The starting design was a nanobody set against a largely helical patch of phage antitermination protein Q from Moraxellaceae. All structures and binding effects described here were predicted by computation, and none were measured.

Target sequence: MIDILEEWGKWSRHDWGSYSSPLYHLMRAHNPDFRTGDAYAPDITDDEAMRVSAIVCDLARHNKVLAEVLKRRYINNMSLRQISRYYLTPLEYPAQASLSWHDKNKKRVHPQVTARLLEEAEKYVRSRL

Starting nanobody, numbered sequentially along the chain: QVQLQESGGGLVQAGGSLRLSCAASGSNIRVLEFDWDRQAPGKQRELVATIDNNGNTDYADSVKGRFTISRDNAKNTVYLQMNSLKPEDTAVYYCNALVELSVFDRQVYWGQGTQVTVSS

Computed backbone of the complex, before any changes:
Amino acid sequence: MIDILEEWGKWSRHDWGSYSSPLYHLMRAHNPDFRTGDAYAPDITDDEAMRVSAIVCDLARHNKVLAEVLKRRYINNMSLRQISRYYLTPLEYPAQASLSWHDKNKKRVHPQVTARLLEEAEKYVRSRL
Amino acid sequence: QVQLQESGGGLVQAGGSLRLSCAASGSNIRVLEFDWDRQAPGKQRELVATIDNNGNTDYADSVKGRFTISRDNAKNTVYLQMNSLKPEDTAVYYCNALVELSVFDRQVYWGQGTQVTVSS
């Protein structure tokens, strides 16, 4: 029911939008629903979120692309198509010909490549929780 | 803090037209891409149309030739002109915006959705 990665993303958006300050923590205590478009406050403790962050940092040392795809999906709320277009395509990430196409003379990476990378990143993180 | 506000939905007869609008509010925001998605009852959300900050567009096959996406960068507003509407276009339509907050920070925001109902 509760997806720890979705909740980690919500939690991270709060921290990414502010300095670690007493005012920020006071705002969270008084306004648990404030968001950059999120409907609900994160349902995850700081300790749980920091554990997820540590595993994602470890993933980044192992495979930077996997960690970046995961962060874009869960922290930045990007779709598979958006990650393909705005991250994997500029990176020129290798893909089979059937998983790439040309748009205005630029080779694009198919969102199924992003889906595979995201699944691999999710498996890495969930198996270490 | 960026907020998206959709408007323009409603009830229309088959063959009719509607124009949806979605305004992105916030100070000093740069919207790299607007999307329109829709979700019909019992179905998964699907991409309907996209427009990037250079005006390049793309459409789902089911709406090509009938729907037109456009944007007004001065107002940070995206539009969806929907012509030749069919009952199968009935759905909640959501706008979303990929916003560049900094060169290293991009964030997607969603609107709350607007209902479009096409009667036979």
């Amino acid at each position: 029911m509760i997806d720890i990665l979705e909740e980690w993303g919500k939690w991270s958006r709060h921290d990414w939008g502010s300095y670690s300050s007493p005012l920020y923590h006071l705002m969270r205590a008084h306004n648990p629903d404030f968001r950059t478009g999120d409907a609900y406050a994160p349902d995850i403790t700081d300790d749980e979120a920091m554990r997820v962050s540590a595993i994602v940092c470890d993933l980044a040392r192992h495979n930077k692309v996997l960690a970046e795809v995961l962060k874009r999906r869960y922290i930045n709320n990007m779709s598979l198509r958006q990650i393909s277009r705005y991250y994997l395509t500029p990176l020129e990430y290798p893909a089979q010909a059937s998983l790439s196409w040309h748009d205005k003379n630029k080779k694009r990476v198919h969102p199924q490549v992003t889906a595979r990378l995201l699944e691999e990143a999710e498996k890495y993180v969930r198996s270490r929780l | 803090q960026v907020q998206l506000q959709e408007s323009g939905g409603g009830l229309v007869q088959a063959g009719g037209s509607l124009r949806l609008s979605c305004a992105a509010s916030g100070s000093n925001i740069r919207v790299l891409e607007f999307d329109w998605d829709r979700q019909a009852p019992g179905k998964q959300r699907e991409l309907v149309a996209t427009i990037d900050n250079n005006g390049n567009t793309d459409y789902a096959d089911s709406v090509k030739g009938r729907f037109t996406i456009s944007r007004d960068n001065a107002k940070n507003t995206v539009y969806l002109q929907m012509n030749s509407l069919k009952p199968e276009d009935t759905a909640v339509y959501y706008c979303n915006a990929l916003v560049e907050l900094s060169v290293f920070d991009r964030q997607v925001y969603w609107g709350q959705g607007t209902q479009v109902t096409v009667s036979s």

The binder's Glu33 (CDR1) formed salt bridges with target Arg81 and Arg85 and hydrogen bonds with Gln82 and Tyr86. Binder Asp35 engaged target Arg81 and Gln82, while Asp52 (CDR2) paired with Arg85. In CDR3, Leu98 rested against target Met78 and Tyr86, and residues 106 to 108 ran alongside target Ile75 to Met78. Each variant was built on, and compared with, the best design so far, termed the incumbent.

Leu32Met+Val108Phe sent predicted binding sharply down. Binder Leu32 had grazed target Tyr86, and Val108 had lain against Asn77 and Met78, sharing a backbone hydrogen bond with Asn76. The variant had no reliable pose. A phenyl ring may have crowded the backbone pairing, although the two mutations were not separated.

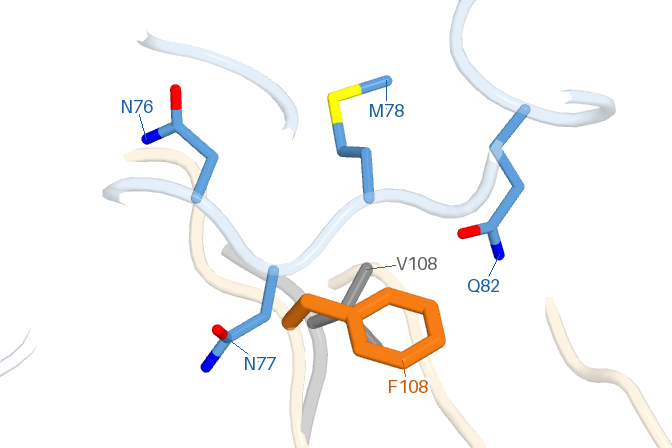
Val108Phe laid onto the earlier pose near target Asn76, Asn77, Met78 and Gln82, with the old side chain gray, the new one orange and target residues blue. Only one of the repeated predictions is pictured each time, with dashes for its possible hydrogen bonds; the text goes by what most predictions agree on, which may be fewer bonds.

Following Thr50Tyr, the complex showed severely impaired binding in the model. Binder Thr50, in CDR2, had only brushed target Arg81, and the tyrosine variant could not be placed with confidence. The large ring plausibly intruded on the neighboring salt bridges.

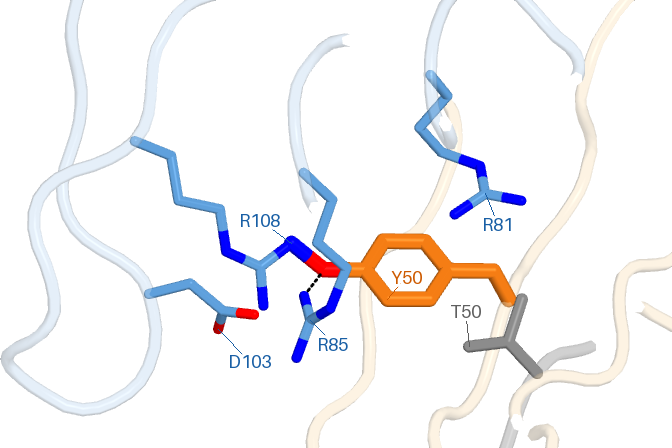
Thr50Tyr with target Arg81, Arg85, Asp103 and Arg108.

Relative to the incumbent, Leu98Glu was predicted to bind far worse. No dependable pose replaced the leucine's packing against target Met78 and Tyr86. Burying a carboxylate against these largely nonpolar side chains would be costly, which likely explains the loss.

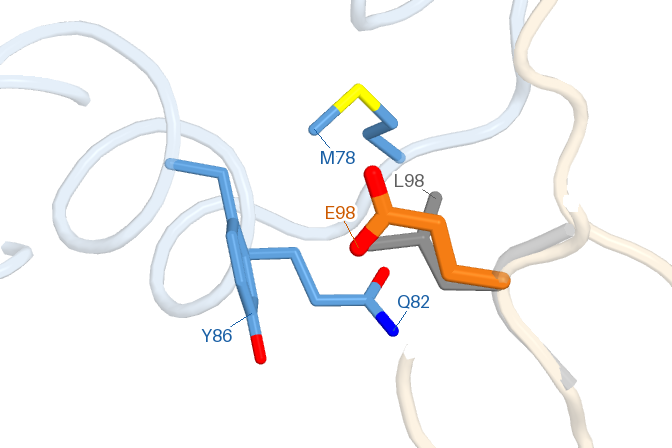
Leu98Glu laid onto the earlier pose beside target Met78, Gln82 and Tyr86.

The Asp52Glu+Leu98Phe variant's predicted affinity sank far below the incumbent's, and its placement was uncertain. Glutamate retained the charge that had paired with target Arg85, and phenylalanine remained hydrophobic where leucine had met Met78 and Tyr86. Both were larger, so shape was a plausible cause.

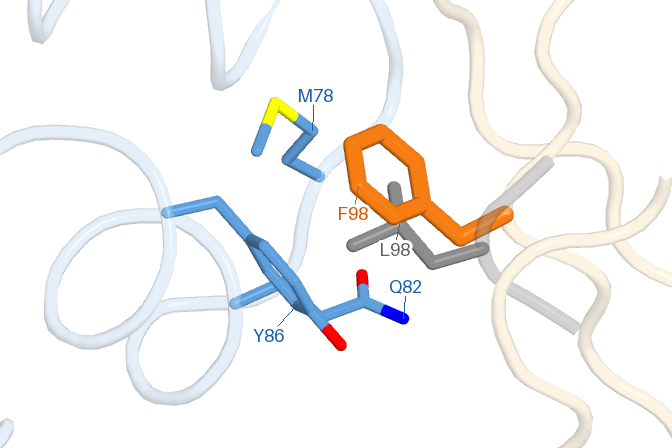
Leu98Phe with target Met78, Gln82 and Tyr86.

With Leu98His+Asp105Arg in place, the binder was predicted to underperform the incumbent by a wide margin, without a settled pose. Binder Asp105 had made no lasting target contact. A polar ring may have suited target Met78 and Tyr86 poorly, or the added positive charge may have opposed this arginine-rich surface.

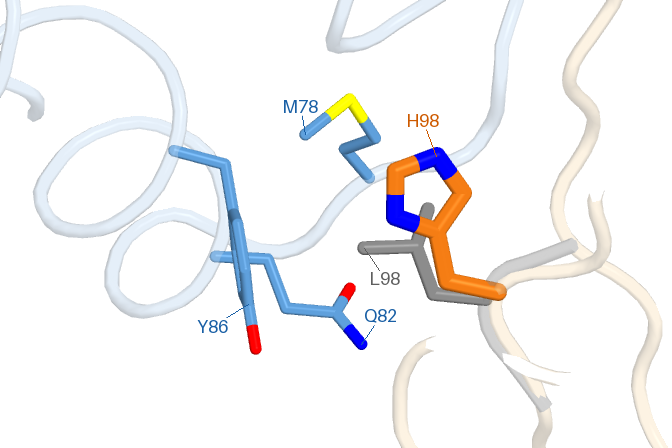
Leu98His laid onto the earlier pose beside target Met78, Gln82 and Tyr86.

Val108Asp drove computed binding steeply down and left no trustworthy pose. The valine had sat against target Asn77 and Met78. A charge there would probably have shed water without finding a partner, perhaps unsettling the backbone bond to Asn76.

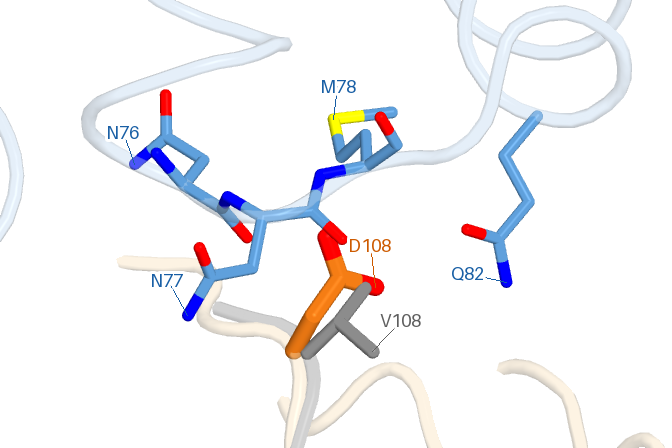
Val108Asp laid onto the earlier pose near target Asn76, Asn77, Met78 and Gln82.

After Glu33Ser+Asp35Thr, modelled binding was greatly impaired, and the binder found no clear position. The original acids had engaged target Arg81, Gln82, Arg85 and Tyr86 between them. Short, neutral side chains could not supply their salt bridges, suggesting that at least one acid was important.

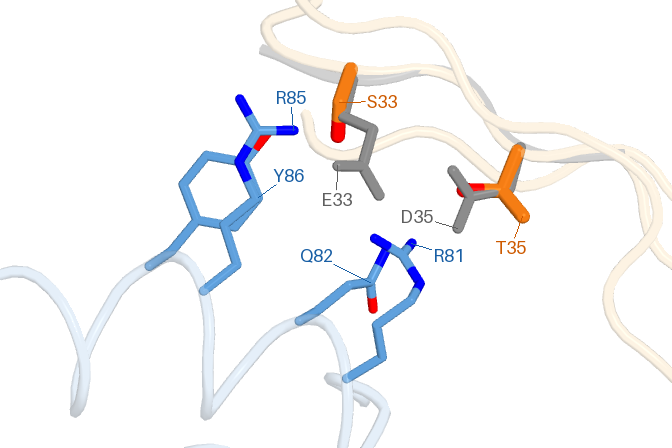
Glu33Ser+Asp35Thr laid onto the earlier pose facing target Arg81, Gln82, Arg85 and Tyr86.

Asp52Glu+Leu98Val was predicted to bind worse than the incumbent. Binder Glu52 kept the salt bridge to target Arg85 but not the packing, and Val98 touched Gln82 and Tyr86 while losing Met78. Binder Leu32 gained packing on Tyr86, but hydrogen bonds from Glu33 to Gln82, Arg106 to Asn76 and Gln107 to Ile75 disappeared. Since Asp52Glu also accompanied Leu98Phe, the milder loss here suggested that position 98 tolerated a smaller side chain better than a larger one.

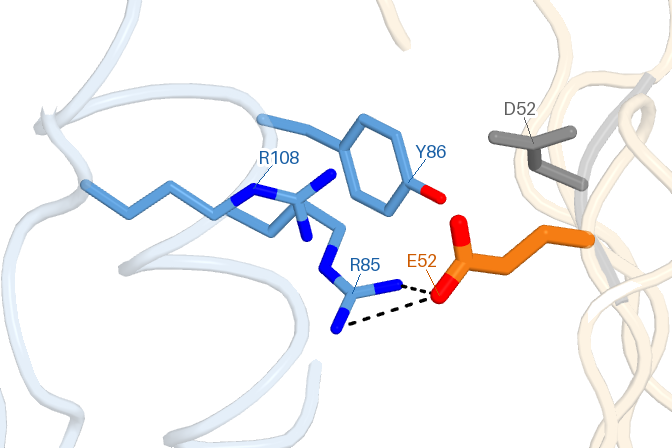
Asp52Glu with target Arg85, Tyr86 and Arg108.

The expected affinity of Glu33Met+Asn56Thr fell far beneath the incumbent's, with no credible pose. Methionine could not reproduce the salt bridges from binder Glu33 to target Arg81 and Arg85. This was the likelier cause, though Asn56, which had leaned on target Lys104, changed too.

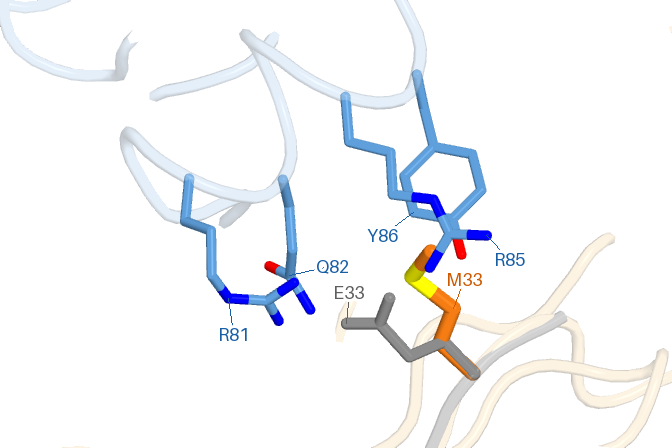
Glu33Met laid onto the earlier pose facing target Arg81, Gln82, Arg85 and Tyr86.

Carrying Phe104Asp, the binder was predicted to outperform the incumbent, and this variant took its place. Neither side chain at this CDR3 position touched the target consistently, so direct contacts did not explain the gain. The pose shifted, and binder Arg106 gained a hydrogen bond to the backbone of target Tyr86. Altered loop shape or added negative charge may have contributed.

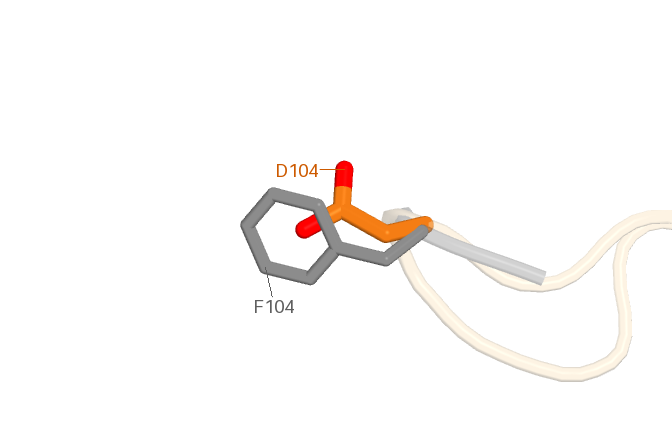
Phe104Asp, with the old binder laid onto the new pose and no target residue close enough to be drawn.

Leu32Ile+Val108Ser moved predicted binding up, and both mutations were carried forward. Binder Ile32 packed against target Tyr86, which leucine had only grazed. Ser108 preserved the valine's contacts and added hydrogen bonds to target Gln82 and the Asn77 backbone. As the pose adjusted, binder Leu98 reached Gln82 and Trp110 bonded to the Asn77 backbone, while Glu33 lost its bond to Gln82. A small, neutral hydroxyl seemed to suit position 108, although Ile32 may have shared the credit.

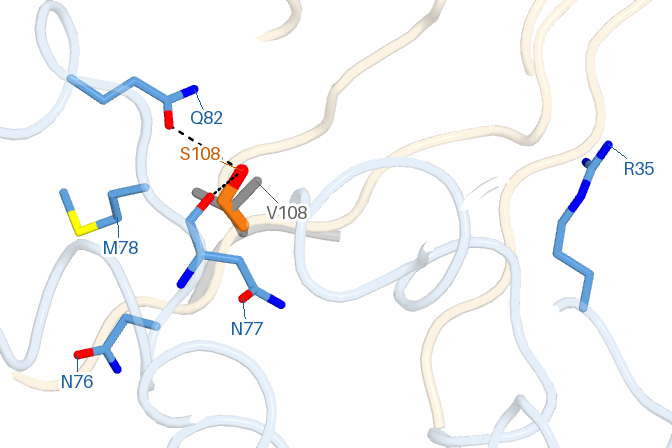
Val108Ser with target Arg35, Asn76, Asn77, Met78 and Gln82.

Following Gln107Val, the complex showed essentially unchanged binding in the model, and the incumbent stood. Binder Gln107 had packed on target Asn76 and hydrogen-bonded to the backbones of Ile75 and Asn76. Valine, in a shifted pose, scarcely reached Asn76, implying that those bonds contributed little net benefit.

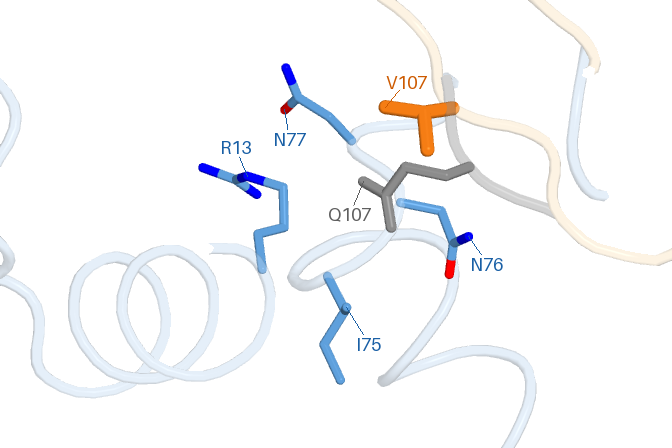
Gln107Val with target Arg13, Ile75, Asn76 and Asn77.

Asp58Glu+Gln107Trp was predicted to bind better than the incumbent and replaced it. The pose moved, and binder Glu58 (CDR2) packed against and hydrogen-bonded to target His102, whereas the shorter aspartate had made no stable contact. Trp107 exchanged the glutamine's hydrogen bonds for broad packing across target Arg13, Ile75 and Asn76. Either mutation, or both, could have produced the gain.

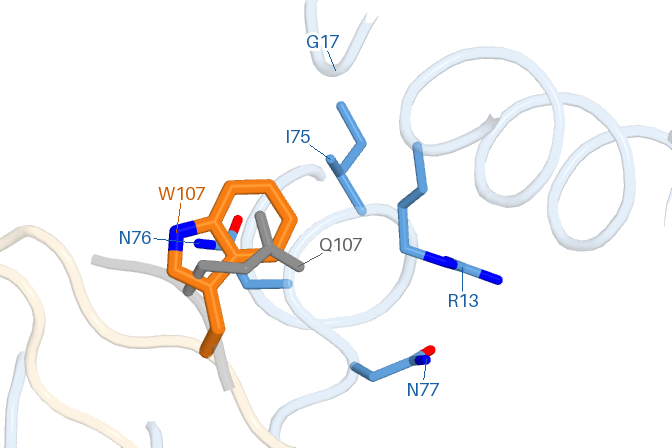
Gln107Trp with target Arg13, Gly17, Ile75, Asn76 and Asn77.

The Trp107Glu variant's predicted affinity dropped below the incumbent's. Glutamate retained packing on target Asn76 alone and formed no salt bridge with Arg13. This single mutation supported the inference that the indole's coverage of Arg13 and Ile75 was useful, and tryptophan was kept.

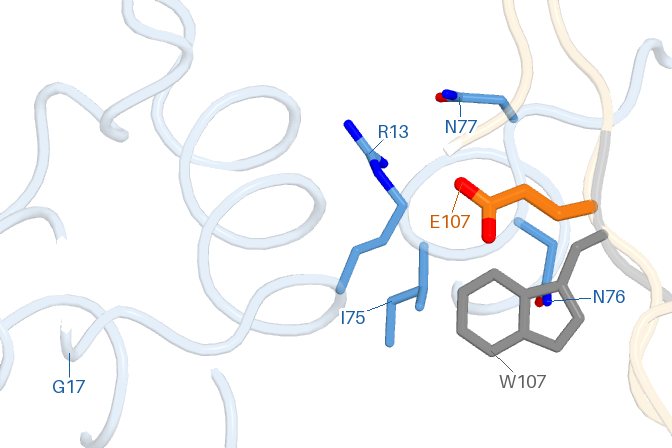
Trp107Glu with target Arg13, Gly17, Ile75, Asn76 and Asn77.

With Glu33Trp+Thr50Glu in place, the binder was expected to underperform the incumbent, which was retained. Binder Trp33 packed on target Arg81, Gln82, Arg85 and Tyr86 but gave up the glutamate's salt bridges and hydrogen bonds. Glu50 formed a salt bridge with Arg81, where threonine had simply packed. In the shifted pose, binder Ile32 gained a backbone hydrogen bond to Tyr86, while Asp35 lost its bond to Gln82 and Trp110 its bond to Asn77. The added packing and relocated acid apparently did not repay these losses.

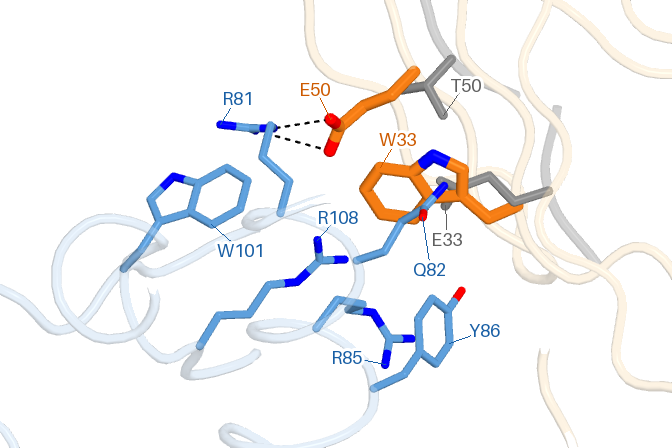
Glu33Trp+Thr50Glu with target Arg81, Gln82, Arg85, Tyr86, Trp101 and Arg108.

The best design overall carried Leu32Ile+Asp58Glu+Phe104Asp+Gln107Trp+Val108Ser. It was predicted to bind far better than the starting nanobody, through a confidently modelled interface.

Final sequence: QVQLQESGGGLVQAGGSLRLSCAASGSNIRVIEFDWDRQAPGKQRELVATIDNNGNTEYADSVKGRFTISRDNAKNTVYLQMNSLKPEDTAVYYCNALVELSVDDRWSYWGQGTQVTVSS

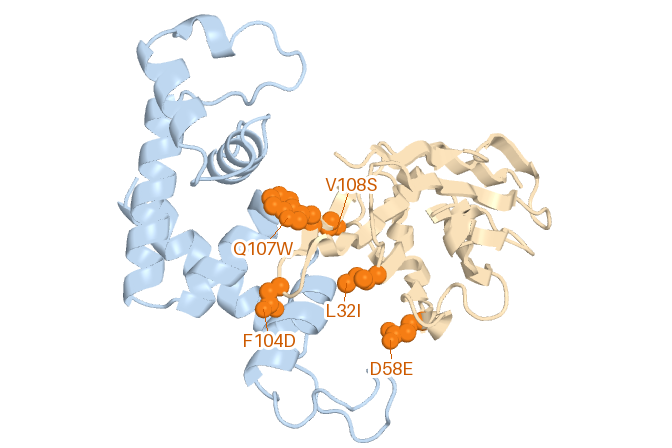
The final complex, with the target pale blue, the binder pale orange and side chains that differ from the start as orange spheres.

The predictions favored a binder that met target Arg81 and Arg85 with acids at positions 33, 35 and 52, and Met78 and Tyr86 with a medium-sized aliphatic side chain, Leu98. Along target Asn76 to Met78, they favored backbone pairing through a small, uncharged residue at 108, with serine also reaching Gln82, and a broad aromatic at 107 covering Arg13 and Ile75. Binder Ile32 against Tyr86 and Glu58 against His102 belonged to improved variants but were not tested alone, while Asp104 helped without steady contact. The predictions disfavored an acid at 98, 107 or 108 and tyrosine at 50. On the evidence of paired mutations, they also argued against rings at 98 or 108 and against removing the charge of Glu33.